The target is the ribonuclease P protein component from Micrococcales.

Target sequence (residues cited without a prefix): MVVVQMRTHSMTDPGPTRVGFVVSKAVGDAVTRNRVKRILRHAVAARLSQIGEGQDIVIRALPSASHGVSTTGSRRLRAEVDTLLDRVCESSPSRPSPLVSR

Starting antibody Fv (heavy chain H: and light chain L:, each numbered sequentially): VH: QVQLQESGPGLVAPSQSLSITCTVSGFSLTSYFVNWVRQPPGKGLEWLGMINTGGKTSYNSALKSRLSISKDNSKSQVFLKMNSLHTDDTARYYCARELYDNFDYWGQGTTVTVSS VL: DIVLTQSPASLSASVGETVTITCRASGNIDKELAWYQQKQGKSPQLLVYYSWILADGVPSRFSGSGSGTQYSLKINSLQPDDFGSYYCQHSDDHSMTFGGGTKLEIK

This is the structural model for those sequences.
Amino acid sequence: MVVVQMRTHSMTDPGPTRVGFVVSKAVGDAVTRNRVKRILRHAVAARLSQIGEGQDIVIRALPSASHGVSTTGSRRLRAEVDTLLDRVCESSPSRPSPLVSR
Amino acid sequence: QVQLQESGPGLVAPSQSLSITCTVSGFSLTSYFVNWVRQPPGKGLEWLGMINTGGKTSYNSALKSRLSISKDNSKSQVFLKMNSLHTDDTARYYCARELYDNFDYWGQGTTVTVSS
Amino acid sequence: DIVLTQSPASLSASVGETVTITCRASGNIDKELAWYQQKQGKSPQLLVYYSWILADGVPSRFSGSGSGTQYSLKINSLQPDDFGSYYCQHSDDHSMTFGGGTKLEIK
């Protein structure tokens, strides 16, 4: 339902970690998109301390993320985000950062 | 390799209709939205409309009464029709693939001149 | 419908300078803003989306920022290939709009 990407800032200007939530028209109408965004923001907020600073994180909702507005779908969407963030944290633990509110 | 190519009439008389074909390759029209954008000479970009994967369309409200967008998924073609042309419709016309509400691939565009 | 207002309409700068182009939205667009570059005689190319995310292959001397109604594109250390026109863009469920453009010219 989602793709997670993480890129490290330039070594010369590391800055705080930023998180982008890309939820396009392909996911659904404004109501559906706002609910998906809320689920994604909540899932990432719990994990920001593990990520550290100096990272750009992009979470892209695929069209199937529209299923995340149901009770069962929202649990699956959150679990998928947690799994993908675990993979990113395990593979790149090098730069902890303070939390950045989005 | 993702490509889009526009093919149009070049020169059209006022009051007539414009028909442009966008032929795509390297992706399926069942997986991506396609948009139409025009640019008058020396001017900025103007969005005309789009067609989604299921064939539903949206149009620029100022032009909606004159526009029609359709597609043929099996031929990998998207069609733009504009009625009741006048000289202000002279522009370069582009088709573009939409991904994440943005246009990641554009055709080279085709110039349409509306002149007597 | 959202209206995007770019400024300046044109800008002259030298190679190696840093420039900033702005885009103001008529209402809150929640970082749903893209930037395109159009070199003379060419099709537009996506540079930035979601206010700050660089498209694949775009040099890091380009950066986007902003939130709410105010957005900027910054180009550090201008190269000869950076001269051309720049457009901001926003879309919602029913429409899409471009800013009026900013022409970046060599000084």

All structures are computed rather than measured, so every effect on binding is a prediction.

## Design 1: L:D30N

L:Asp30, in CDR-L1, forms a salt bridge with the target's Arg41. Taken on its own, L:D30N is predicted to disfavor binding strongly. No reliable complex emerges. Asparagine keeps the shape of aspartate without its charge, suggesting that the starting design relies on electrostatic attraction here.

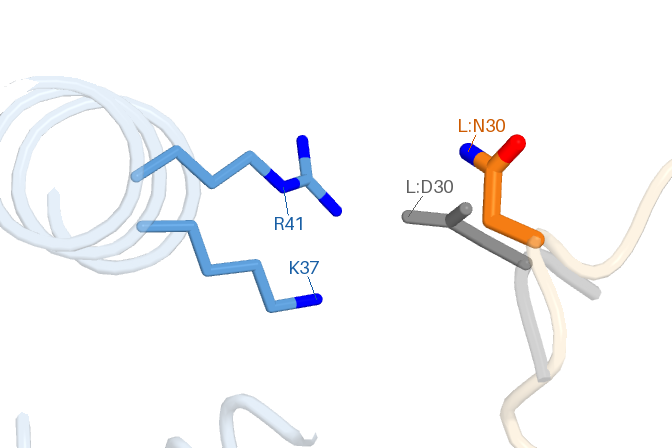
L:D30N is shown with the old side chain in gray, the new one in orange, and target residues Lys37 and Arg41 in blue. Here and below, any dashes link polar atoms that lie close in one sampled model; a bond that most other predictions lack is treated as absent in the text.

## Design 2: H:F33Y and L:L54F

H:Phe33, in CDR-H1, rests against Lys25 and Ala26, while L:Leu54, in CDR-L2, makes no lasting target contact. With the running best as the baseline, the pair lowers predicted affinity. The tyrosine keeps the same packing and the phenylalanine only grazes Arg7, so the contacts do not explain the decline.

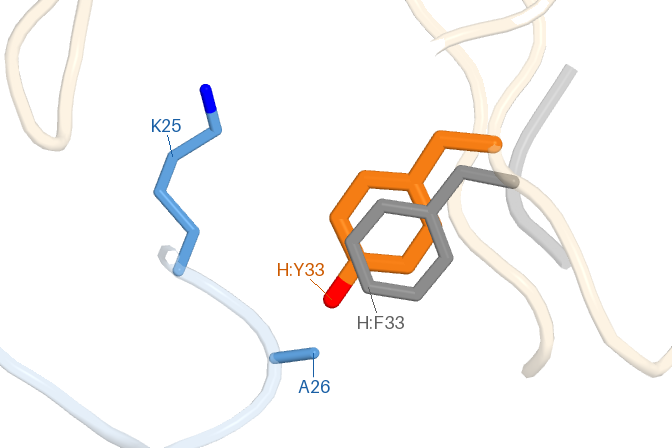
H:F33Y is shown beside target residues Lys25 and Ala26.

## Design 3: H:Y100D

H:Tyr100, in CDR-H3, lies against Val22 and Arg60. If H:Y100D is introduced, binding is expected to improve, and the edit is carried forward. Aspartate retains both contacts and adds a salt bridge with Arg60. This charge pairing probably outweighs the accompanying loss of contact between L:Trp52 and Gly20.

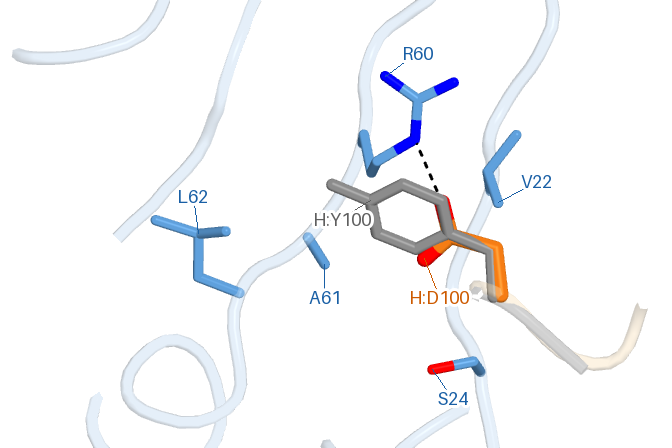
H:Y100D is shown with target residues Val22, Ser24, Arg60, Ala61 and Leu62.

## Design 4: L:E32K

L:Glu32, in CDR-L1, forms a salt bridge with Lys37. Modelled binding after L:E32K is far worse than that of the running best. The lysine finds no stable partner and the binder shifts, breaking the L:Asp30 salt bridge with Arg41 and the L:Asp93 hydrogen bond to the Ala30 backbone. Repulsion from Lys37 is a likely cause.

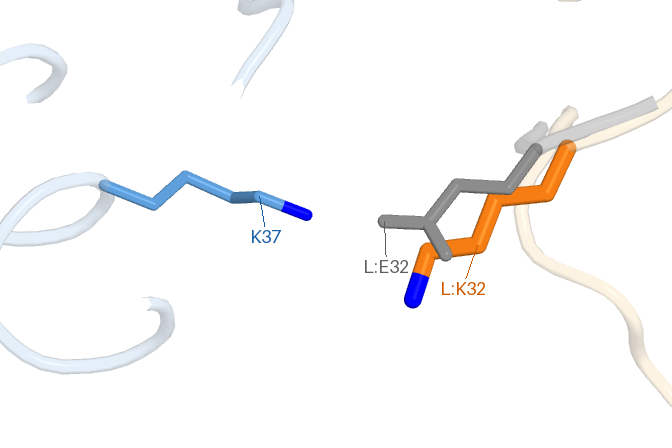
L:E32K is shown beside target residue Lys37.

## Design 5: L:Y49F and L:S91R

The framework residue L:Tyr49 hydrogen-bonds to Arg60, and L:Ser91, in CDR-L3, brushes Lys25. The pair, compared with the running best, is predicted to reduce affinity sharply. The binder's placement becomes uncertain. A bulky cation near Lys25 may be unfavorable, but its effect cannot be separated from removal of the tyrosine hydroxyl.

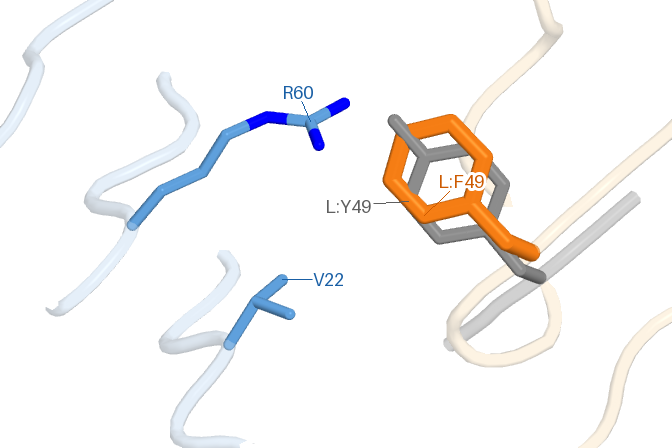
L:Y49F is shown with target residues Val22 and Arg60.

## Design 6: L:I53W

L:Ile53, in CDR-L2, contacts only Val58. With L:I53W, predicted binding ranks above that of the running best, and the edit is kept. The indole spreads across the strand residues Gln5, Met6, Arg7, Asp56, Ile57 and Val58. L:Tyr49 and L:Tyr50 gain contact with Val22, and L:Trp52 regains Gly20. The broader packing apparently more than offsets the loss of the L:Tyr49 hydrogen bond to Arg60.

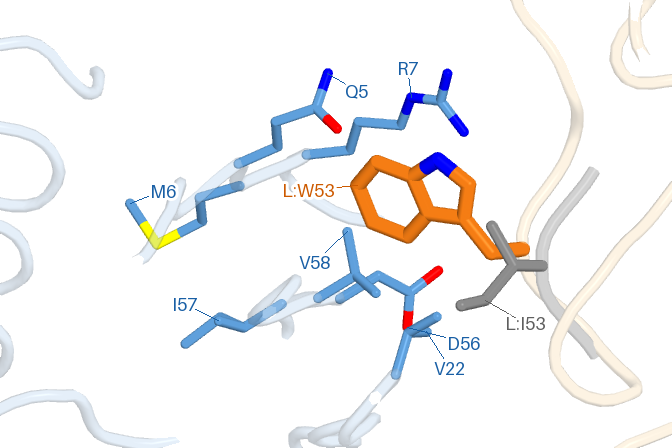
L:I53W is shown with target residues Gln5, Met6, Arg7, Val22, Asp56, Ile57 and Val58.

## Design 7: L:W52Q

L:Trp52, in CDR-L2, covers Arg18, Val19, Gly20 and Asp56. Taken on its own, L:W52Q appears to weaken modelled binding greatly. No well-defined binding mode remains. A flexible, polar glutamine probably cannot replace a broad ring over these strands, where Gly20 leaves the backbone accessible.

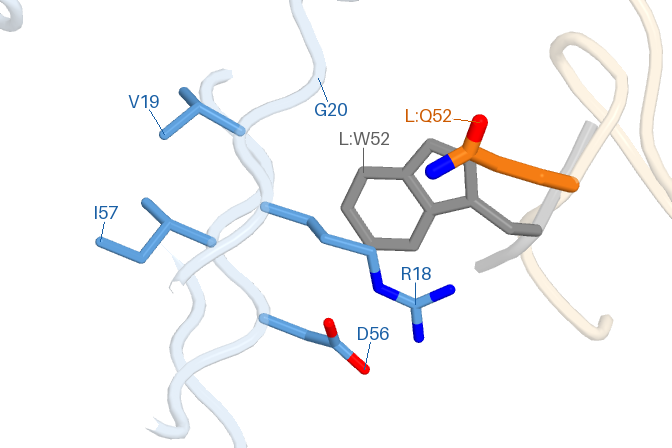
L:W52Q is shown with target residues Arg18, Val19, Gly20, Asp56 and Ile57.

## Design 8: H:D100V and L:S91Y

H:Asp100 touches Val22 and pairs with Arg60, while L:Ser91 just reaches Lys25. Against the running best, these edits lower computed affinity substantially. Valine contacts Val22, Ser24 and Arg60 without a salt bridge, and the tyrosine has no consistent partner. L:Tyr49 gains contact with Arg60, but L:Asp30 loses Arg41 and L:Tyr50 loses Phe21. Lost charge pairing and added bulk at L:91 may both contribute.

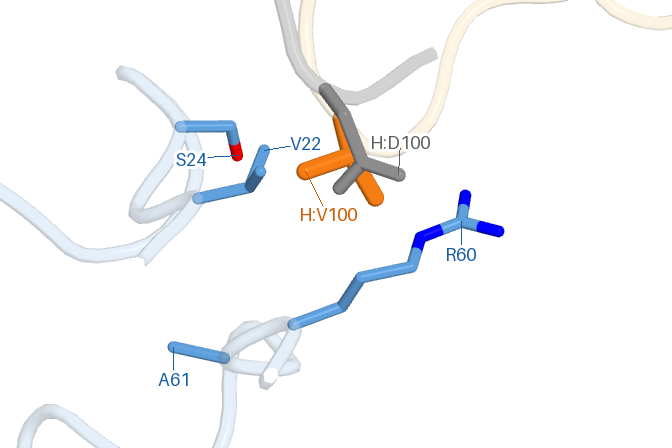
H:D100V is shown with target residues Val22, Ser24, Arg60 and Ala61.

## Design 9: L:W52F and L:W53I

The adjacent tryptophans together cover Gln5 to Arg7, Arg18 to Gly20 and Asp56 to Val58. If both edits are introduced, the predicted result is severely impaired binding. Phenylalanine keeps its predecessor's partners, whereas isoleucine reaches only Val58. Hydrogen bonds gained from L:Tyr49 to Arg60 and from the L:Gly64 backbone to Arg18 do not compensate. Undoing L:I53W probably explains part of the loss, and the smaller ring at L:52 may add to it.

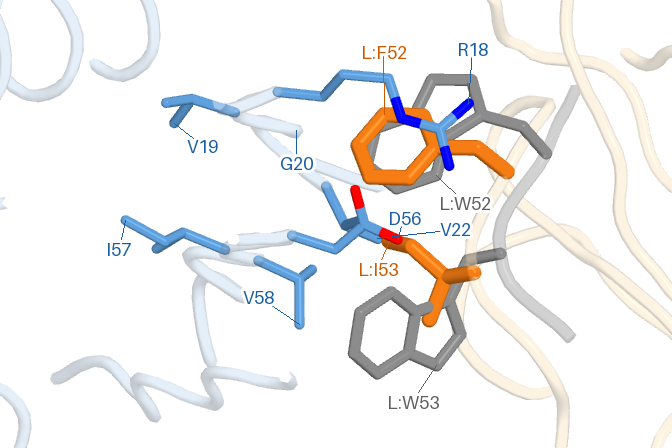
L:W52F and L:W53I are shown with target residues Arg18 to Gly20, Val22 and Asp56 to Val58.

## Design 10: H:L99G

H:Leu99, in CDR-H3, makes only glancing contact with Arg60. Predicted binding after H:L99G is about on par with that of the running best, and the edit is not retained. Glycine has no persistent contact, while L:Tyr49 settles against Arg60. The leucine side chain seems to contribute little.

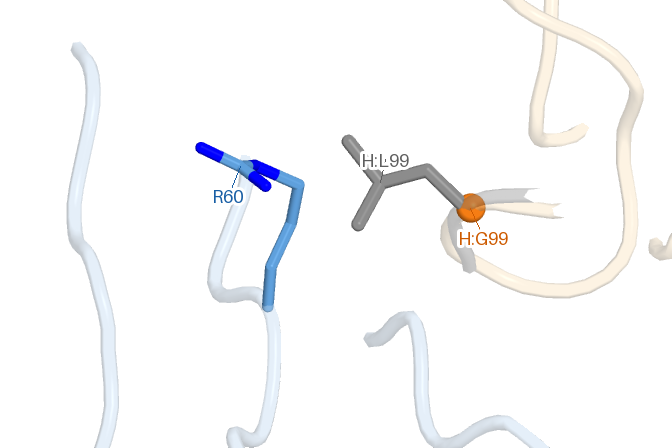
H:L99G is shown beside target residue Arg60.

## Design 11: H:F103L and L:E32Y

H:Phe103, in CDR-H3, has no regular target contact, and L:Glu32 still pairs with Lys37. Compared with the running best, the two edits are predicted to enhance affinity, and both are carried forward. The leucine likewise stays off the target. The tyrosine lies against Val22 and Lys37 and hydrogen-bonds to the backbone of Phe21 and Val23. These contacts plausibly outweigh the lost salt bridge, although neither edit is tested alone.

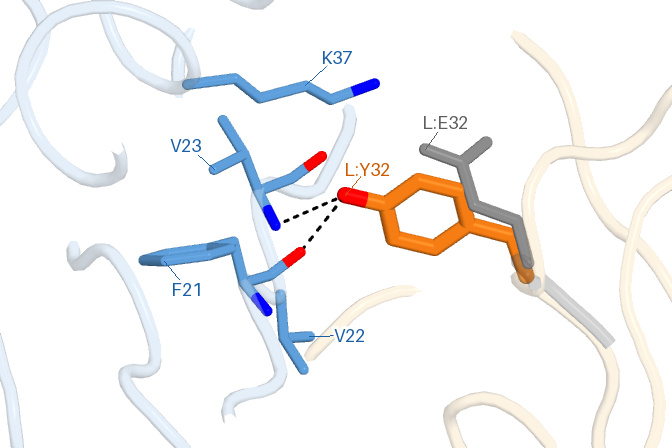
L:E32Y is shown with target residues Phe21, Val22, Val23 and Lys37.

## Design 12: H:L99F

H:Leu99 still only skims Arg60. With H:L99F, the binder is expected to rank below the running best. Both the phenylalanine and L:Tyr49 now press against Arg60, so contacts alone do not explain the decline. Since glycine is tolerated here, the ring may crowd its surroundings.

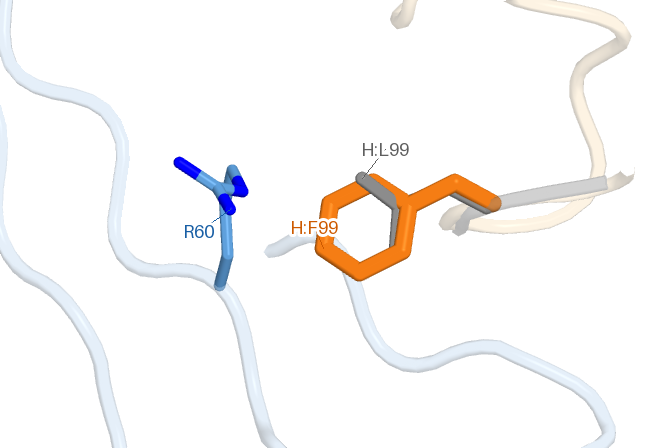
H:L99F is shown beside target residue Arg60.

## Design 13: H:F33R and L:Y50N

H:Phe33 sits against Lys25 and Ala26, and L:Tyr50, in CDR-L2, lies along Gly20, Phe21 and Val22. Taken together, the edits are predicted to disfavor binding heavily. The complex is too uncertain to assign contacts. Each edit removes an aromatic surface, and arginine may also repel Lys25, so either could be responsible.

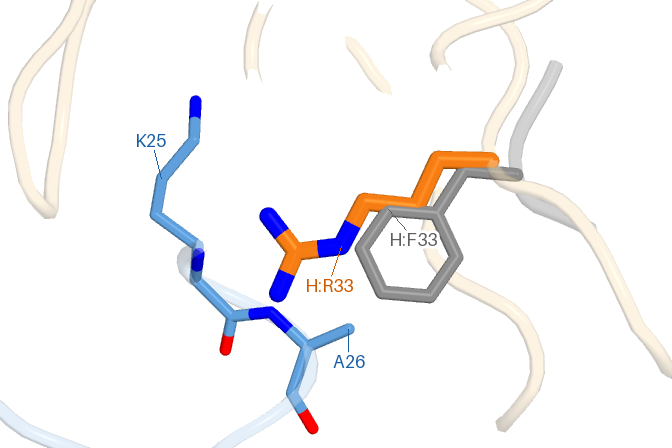
H:F33R is shown with target residues Lys25 and Ala26.

## Design 14: H:D101G and L:Y49R

H:Asp101, in CDR-H3, touches Ser24 and holds Lys25 through a salt bridge and a hydrogen bond to its backbone. L:Tyr49 rests on Val22. Relative to the running best, the pair lowers predicted affinity steeply. No dependable arrangement is found. Plausible causes are the lost grip on Lys25 and a new positive charge near Arg60.

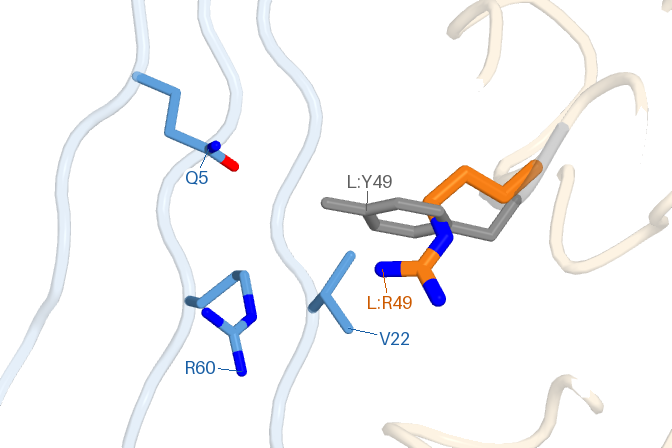
L:Y49R is shown with target residues Gln5, Val22 and Arg60.

## Design 15: H:M50W and L:W52D

H:Met50, in CDR-H2, lightly contacts Lys25, while L:Trp52 covers Arg18 to Gly20 and Asp56. If these edits are introduced, the computed verdict is a large impairment of binding. The binder cannot be placed reliably. Loss of the indole could suffice, as L:W52Q suggests, so the effect of H:M50W remains unknown.

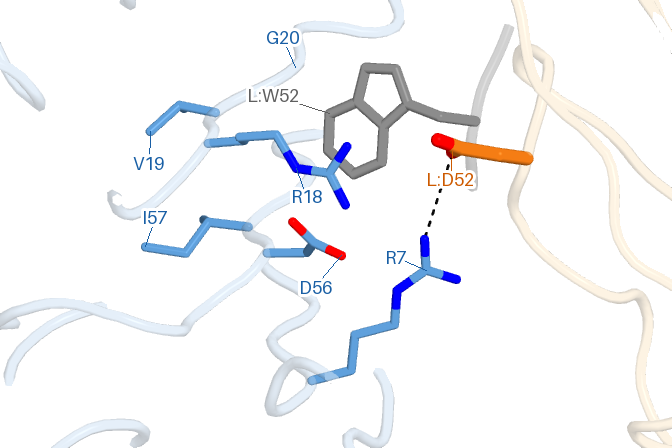
L:W52D is shown with target residues Arg7, Arg18, Val19, Gly20, Asp56 and Ile57.

## What the predictions favor

The overall best is design 11, which carries H:Y100D, H:F103L, L:E32Y and L:I53W. Its interface is modelled with confidence, and its predicted binding is far better than that of the start.

Final sequence: VH: QVQLQESGPGLVAPSQSLSITCTVSGFSLTSYFVNWVRQPPGKGLEWLGMINTGGKTSYNSALKSRLSISKDNSKSQVFLKMNSLHTDDTARYYCARELDDNLDYWGQGTTVTVSS VL: DIVLTQSPASLSASVGETVTITCRASGNIDKYLAWYQQKQGKSPQLLVYYSWWLADGVPSRFSGSGSGTQYSLKINSLQPDDFGSYYCQHSDDHSMTFGGGTKLEIK

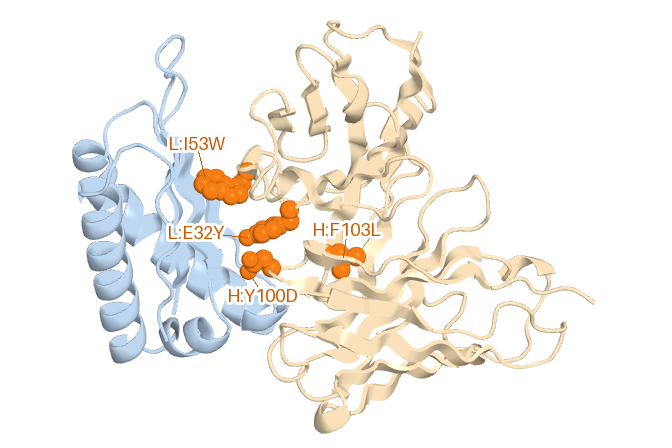
The final complex is shown with the target in pale blue, the binder in pale orange, and side chains that differ from the start as orange spheres.

The predictions favor broad aromatic side chains over the target's strands. Single edits support tryptophan at both L:52 and L:53. Tyrosines at L:32, L:49 and L:50 extend this surface around Val22, with L:Tyr32 also bonding to the target backbone, and H:Phe33 covers Lys25 and Ala26. Support for these latter rings comes from contacts and paired edits.

Around this packing, the predictions favor acidic partners for the target's basic residues. H:Asp100 pairs with Arg60, H:Glu98 and H:Asp101 with Lys25, L:Asp56 with Arg7, and L:Asp93 with Arg33. L:Asp30 matters in the starting design, although its salt bridge is absent from the final interface. Serine appears to suit L:91, where it hydrogen-bonds to Lys25 in the final model.

The changes to avoid, on these predictions, are shrinking the CDR-L2 aromatics, placing positive charge near Lys37 or probably near Lys25 and Arg60, and adding bulk at H:99 or possibly L:91.